Reading a minibinder's interface with an Odoribacter heavy metal sensor

The starting design is a 65-residue minibinder with four helices, set against a mostly helical site on a periplasmic heavy metal sensor from Odoribacter. All structures and effects described here come from computation, and none from a binding measurement.

Target sequence, possibly a single domain of the protein: MKKILWTICLLWVAVAAGYAQPGKLSDEKRKEFDAQKVAFFTQELELSPEEAAVFWPLYNEMQKKVREREGAIKQEFHKIRDAEHPKNEDYVTSLNKILDAEQQKCDIKKEYYRKMLDQLPAAKIWKLGDAERKFHRELFDKLRRESMPRK

Starting binder: MTLKERAEKVAKKAYDAELGPIDGEDEALEPMSMESLAILLEAWMGTDIPSEIQAEAMDILDEVN

Backbone model:
Amino acid sequence: MKKILWTICLLWVAVAAGYAQPGKLSDEKRKEFDAQKVAFFTQELELSPEEAAVFWPLYNEMQKKVREREGAIKQEFHKIRDAEHPKNEDYVTSLNKILDAEQQKCDIKKEYYRKMLDQLPAAKIWKLGDAERKFHRELFDKLRRESMPRK
Amino acid sequence: MTLKERAEKVAKKAYDAELGPIDGEDEALEPMSMESLAILLEAWMGTDIPSEIQAEAMDILDEVN
């Protein structure tokens, strides 16, 4: 009961906060997306409340660290793209930085999967990759339907 | 190419990379709003899709603000 009331309050706050910002990506939509993600993964992995309390901090921290490495890779792509006359040394430096960041993403995922497996049933963590793919498919379908033009 | 058209192309690339090519049904994709495209591109950040696609998505998200 308290969980339902908390969820309802968060949804109302998100709606009120977002409706006044025309032309920008709505914070309301971001919060709706975040809530949808939590609900979907929790259900798909069959997480108990106690398991979810362990899972989400680990998963979110892993995703943050992986996204930071993707940002670093983007910066290297831009350095080469924006250079007028990149030299051989510039390509070598950026390629090495990209490859190092790719390795770091793998290391991060390995570390966080190990942390999850230490505290959560392996059978549930086994489903994580498929849950992610299913979530993205359902999100894509939902947002496509909601985005259809109206007369 | 408009920002929305770029976002649509990147979203299709991400979808195909993660879920495989869209069979028949999704080849004629209906348009999505820019807001929905941004949320969708955000969802693909930090996933296993190619970093080139994630970089394009980040650039679009930076332009959307």

The binder's first helix lies along target R133, H136, R137 and F140. Its third helix sets I39, L40 and A43 into a hydrophobic patch formed by target F33, L139, F140 and L143. Its fourth helix makes hydrogen bonds and salt bridges with a more polar stretch that includes target E70, K74, R81, E102 and K105. Each round makes one or more replacements in the incumbent, the best binder so far, and is judged against it.

Round 1. What does L19F do in the first helix? Result: predicted binding is essentially unchanged, and the starting design remains the incumbent. The leucine rests against target R133 and R137. Phenylalanine keeps these neighbours and also reaches target H136, so there seems to be room for a ring, but no clear reward for it.

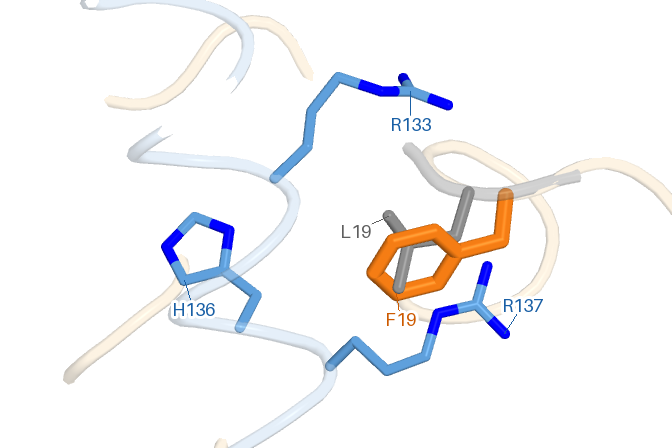
L19F beside target R133, H136 and R137, with the old side chain in gray, the new one in orange and target residues in blue. Only one of the repeated predictions is pictured each time, with dashes for its possible hydrogen bonds; a bond that most other predictions lack is treated as absent in the text.

Round 2. How does the neighbouring replacement E18V fare? Result: it is a predicted loss and is dropped. The glutamate lies against target R133 and H136 and hydrogen-bonds to the histidine. Valine, short and nonpolar, touches only the arginine. The missing bond is a plausible cause, although binder S51 also loses its bonds to target E70 and K105 across the interface.

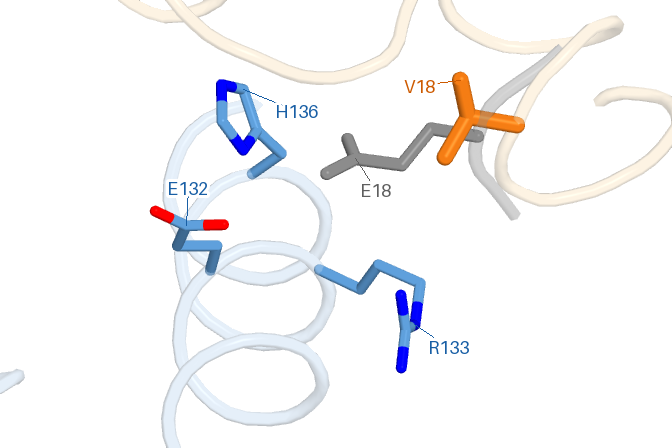
E18V with target E132, R133 and H136.

Round 3. What follows from T47S+M58Q? Result: the pair is expected to give a stronger binder and becomes the incumbent. Position 47, in the loop before the fourth helix, only grazes target E70 and H136 as either threonine or serine. In that helix, M58 contacts target E70, G71 and K74, whereas glutamine keeps only K74. A polar amide may suit these charged surroundings better than methionine, but neither replacement is tested alone, so the credit cannot be assigned.

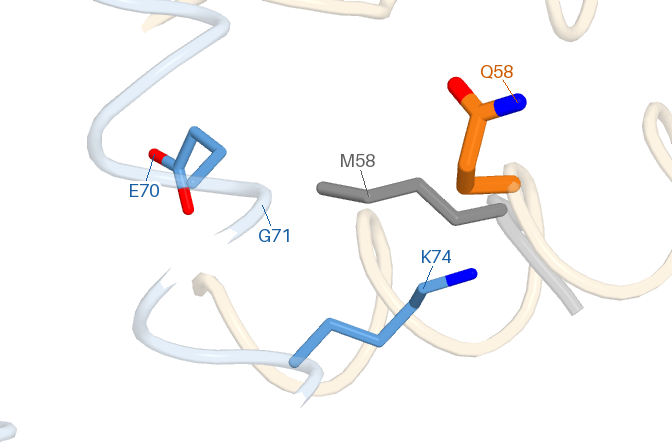
M58Q with target E70, G71 and K74.

Round 4. What happens with L40Y in the third helix? Result: the design is less likely to bind, by the model, and leucine stays. Both side chains meet target L139, F140 and L143, while binder E18 loses its packing against target H136. Tyrosine brings a broad ring and a hydroxyl into a greasy patch without finding new partners, which suggests a poorer fit.

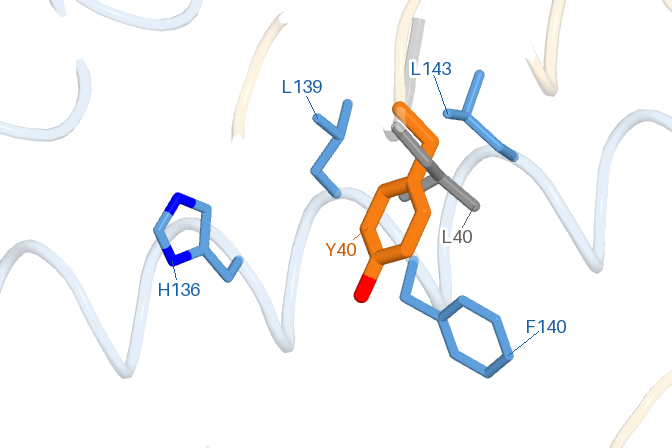
L40Y with target H136, L139, F140 and L143.

Round 5. What is the effect of E18L? Result: a large predicted loss, so the incumbent stands. Leucine still touches target H136 but cannot hydrogen-bond to it, and the contact with target R133 disappears. Binder I39 also slips away from target F33 and L139. Taken with the valine result, this suggests that a hydrophobic contact cannot substitute for the glutamate's polar one.

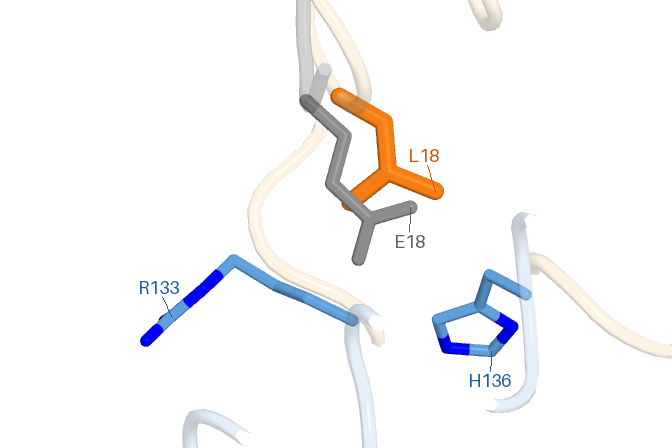
E18L with target R133 and H136.

Round 6. How does the combination E18F+L40F compare? Result: it is expected to be a much weaker binder and is set aside. F18 spreads over target E132, R133 and H136 but lacks the glutamate's hydrogen bond. F40 meets target L139, F140 and L143, just as leucine does. Both positions have already given predicted losses separately, so either replacement, or both, could be responsible.

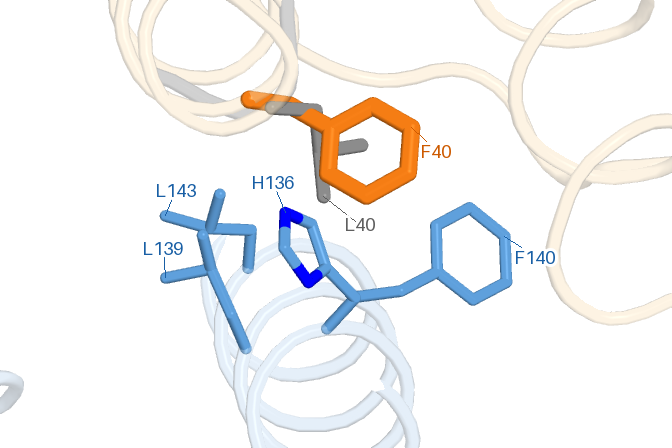
L40F with target H136, L139, F140 and L143.

Round 7. What comes of I39K+E52D? Result: the pair brings a predicted loss and is not kept. In the incumbent, the third helix's I39 nestles among target W12, F33, L139 and L143, whereas lysine makes only glancing contacts. In the fourth helix, position 52 touches target F77 with either acid. Putting a charge in the hydrophobic patch is the likelier cause, though the pair does not prove it.

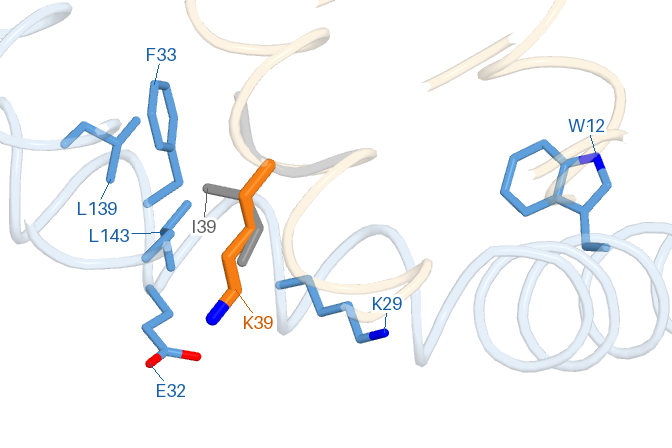
I39K with target W12, K29, E32, F33, L139 and L143.

Round 8. Where does E35S+S47D lead? Result: by the model, binding is less likely, and the incumbent is retained. On the third helix, E35 touches target A16 in this pose, while serine merely brushes target K29. In the loop, D47 forms hydrogen bonds to target Q63 and H136 that S47 lacks, but it also sits near the negative charge of target E132. Repulsion may outweigh the new bonds, or the shortening at position 35 may contribute.

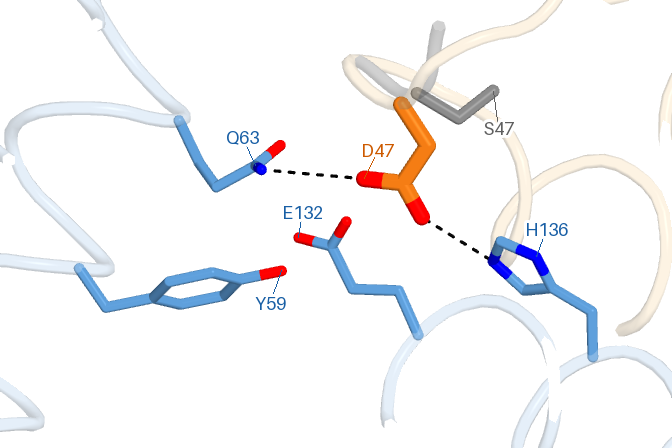
S47D with target Y59, Q63, E132 and H136.

Round 9. What does E42Q change in the third helix? Result: there is no clear predicted gain or loss, and glutamate stays. E42 has a salt bridge and a backbone hydrogen bond to target R67, while the neutral glutamine holds no lasting contact with the target. The salt bridge therefore appears dispensable, perhaps because water competes for these charges.

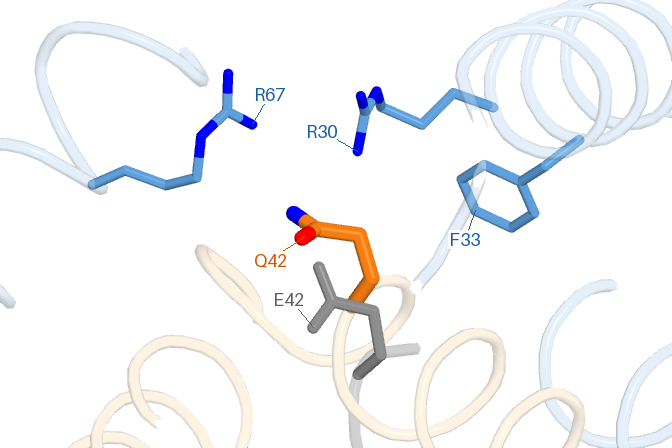
E42Q with target R30, F33 and R67.

Round 10. How does Q54F perform in the fourth helix? Result: the design is far less likely to bind, by the model, and is discarded. Glutamine lies against target E70 and hydrogen-bonds to it. Phenylalanine touches target R67 and E70 but offers the carboxylate no donor. Covering a charged group while removing its partner probably accounts for the loss.

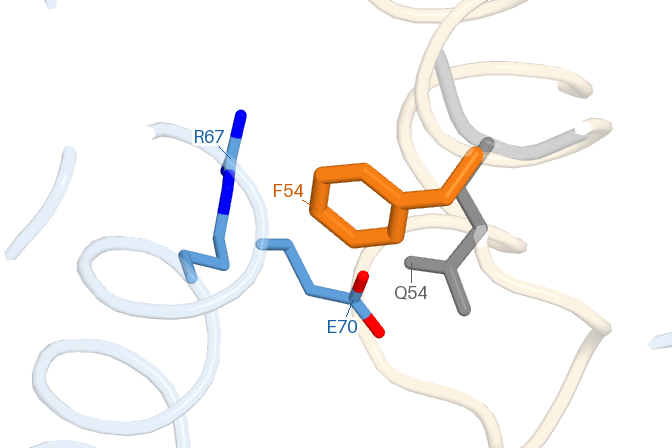
Q54F with target R67 and E70.

Round 11. What about D16N, in the first helix? Result: this is a predicted gain, and it joins T47S+M58Q in the incumbent. Neither aspartate nor asparagine keeps a contact with the target. Elsewhere, binder L19 now reaches target H136, binder P31 meets target S147, and binder E35 meets target K29. Removing the charge may subtly alter how the binder sits, but the contacts give no direct explanation.

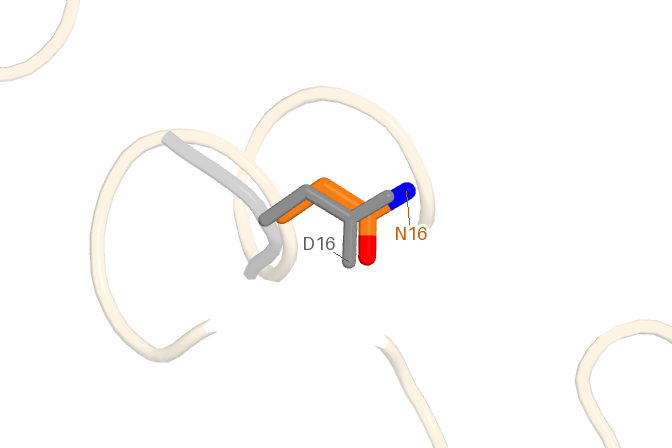
D16N, with no target residue close enough to be drawn.

Round 12. What is the outcome of L19A? Result: a weaker binder is expected, so leucine is kept. L19 now lies across target R133, H136 and R137, and alanine is too short to hold any of them. Since phenylalanine is tolerated here, the position seems to need enough bulk to cover the histidine ring and the hydrocarbon stems of the arginines.

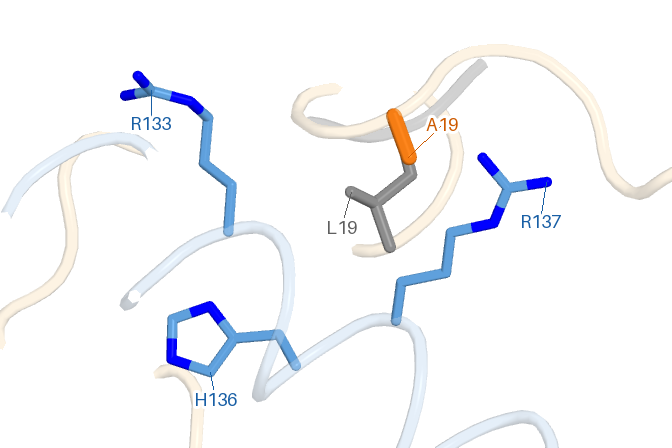
L19A with target R133, H136 and R137.

Round 13. How does E35D compare with the incumbent? Result: the two are about equally likely to bind, by the model, and the incumbent stays. The glutamate now touches target L25 and K29 and hydrogen-bonds to target S26. The shorter aspartate exchanges these for a salt bridge with target K29, apparently an even trade.

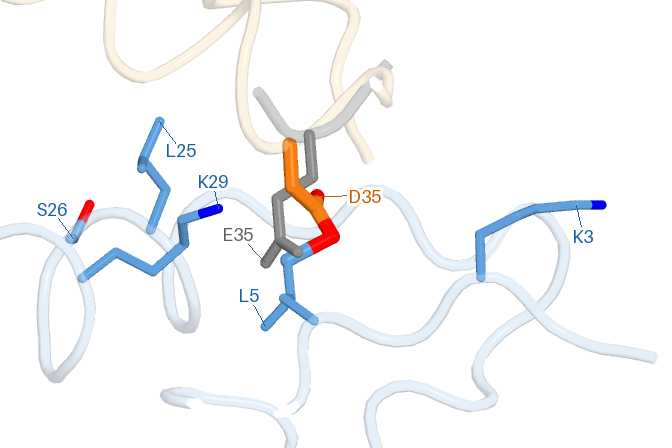
E35D with nearby target residues, including L25, S26 and K29.

Round 14. What does S51E do in the fourth helix? Result: it gives a predicted loss and is not adopted. The small serine touches target I73 and hydrogen-bonds to target E70, E102 and K105. Glutamate gains a salt bridge to that lysine but puts its charge close to both acids. Losing the hydroxyl's bonds and adding repulsion probably cost more than the bridge returns.

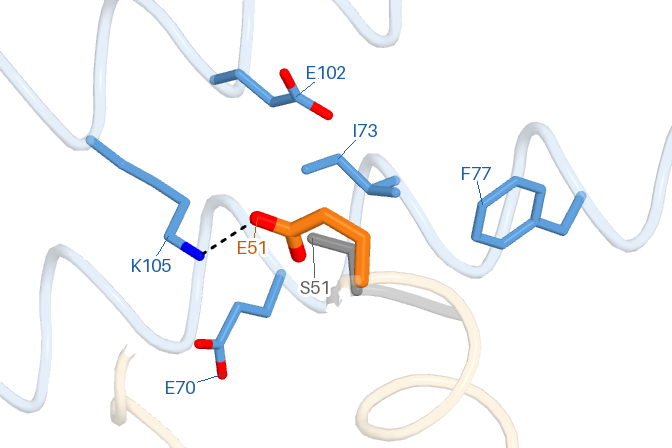
S51E with target E70, I73, F77, E102 and K105.

Round 15. What happens with M45Y, in the loop after the third helix? Result: the variant is expected to be a weaker binder, and methionine remains. M45 simply leans on target R67. Tyrosine adds hydrogen bonding to that arginine and a contact with target E70. The interface looks richer, so the contacts do not explain the loss.

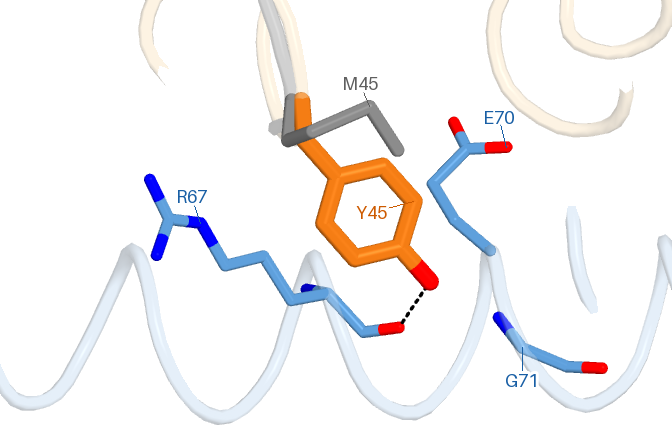
M45Y with target R67, E70 and G71.

Round 16. How does Y15M+S51W fare? Result: the predicted loss is large, and neither replacement is carried forward. In the first helix, methionine keeps the tyrosine's contact with target F140 but loses its hydrogen bond to target R137. W51 lies against target I73, F77 and I98, giving up the serine's bonds to target E70, E102 and K105. Losing those bonds fits the S51E result, but Y15M may share the blame.

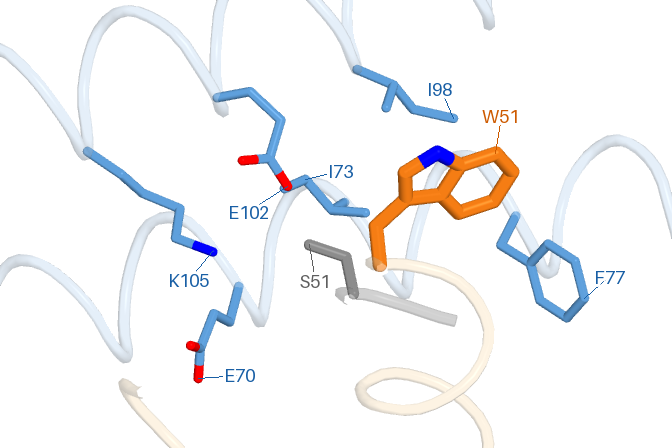
S51W with target E70, I73, F77, I98, E102 and K105.

Round 17. What is the effect of P31A in the second helix? Result: the design is more likely to bind, by the model, and becomes the incumbent. Proline and alanine both touch target S147, and binder W44 gains a hydrogen bond to target H136. Alanine restores a backbone NH and generally suits a helix better, so the benefit may come through the binder's own shape.

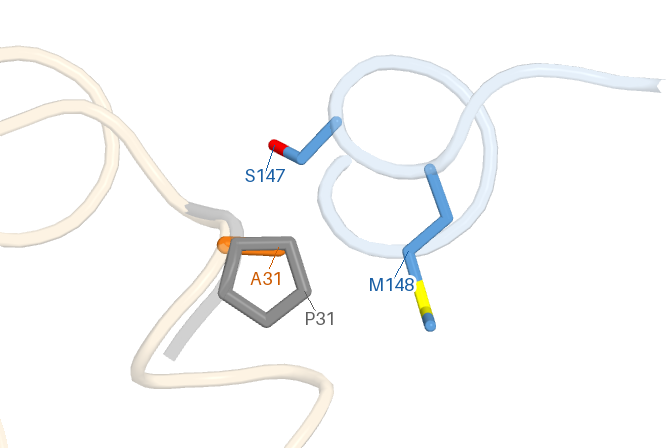
P31A with target S147 and M148.

The best design overall carries D16N+P31A+T47S+M58Q. It is expected to be a much stronger binder than the starting design, and its interface is predicted with confidence.

Final binder: MTLKERAEKVAKKAYNAELGPIDGEDEALEAMSMESLAILLEAWMGSDIPSEIQAEAQDILDEVN

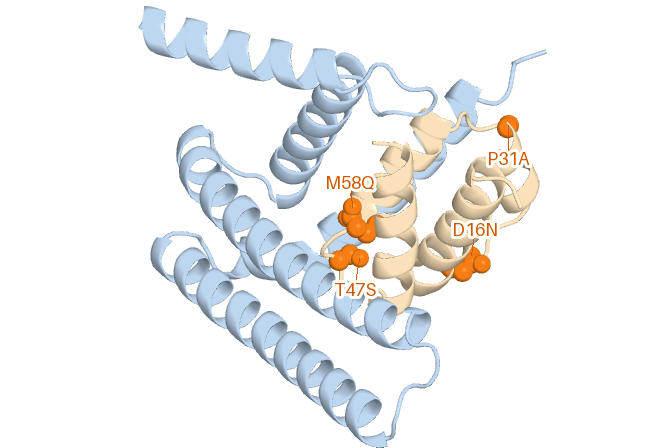
The whole final complex, with the target in pale blue, the binder in pale orange and the side chains that differ from the start as orange spheres.

What, then, does this target want? The predictions favor aliphatic side chains at binder positions 39 and 40, against the patch of target F33, L139, F140 and L143, and a sizeable hydrophobic residue at 19, over target R133, H136 and R137. They also favor precise polar partners: binder E18 for target H136, binder Q54 for target E70, and a small hydroxyl at binder 51 among target E70, E102 and K105. Binder D48, D59 and D62 form salt bridges with target K109, K74 and R81, but their importance is untested.

Positions 35 and 42 of the binder tolerate conservative changes. The predicted gains come from modest replacements at the rim of the interface or away from it: asparagine at 16, alanine at 31, and serine at 47 together with glutamine at 58. The predictions argue against swapping the polar side chains at 18, 51 and 54 for hydrophobic ones, shrinking 19, or putting tyrosine at 40 or 45. Charge in the hydrophobic patch and acids beside target acids also look unfavorable, even where new contacts appear.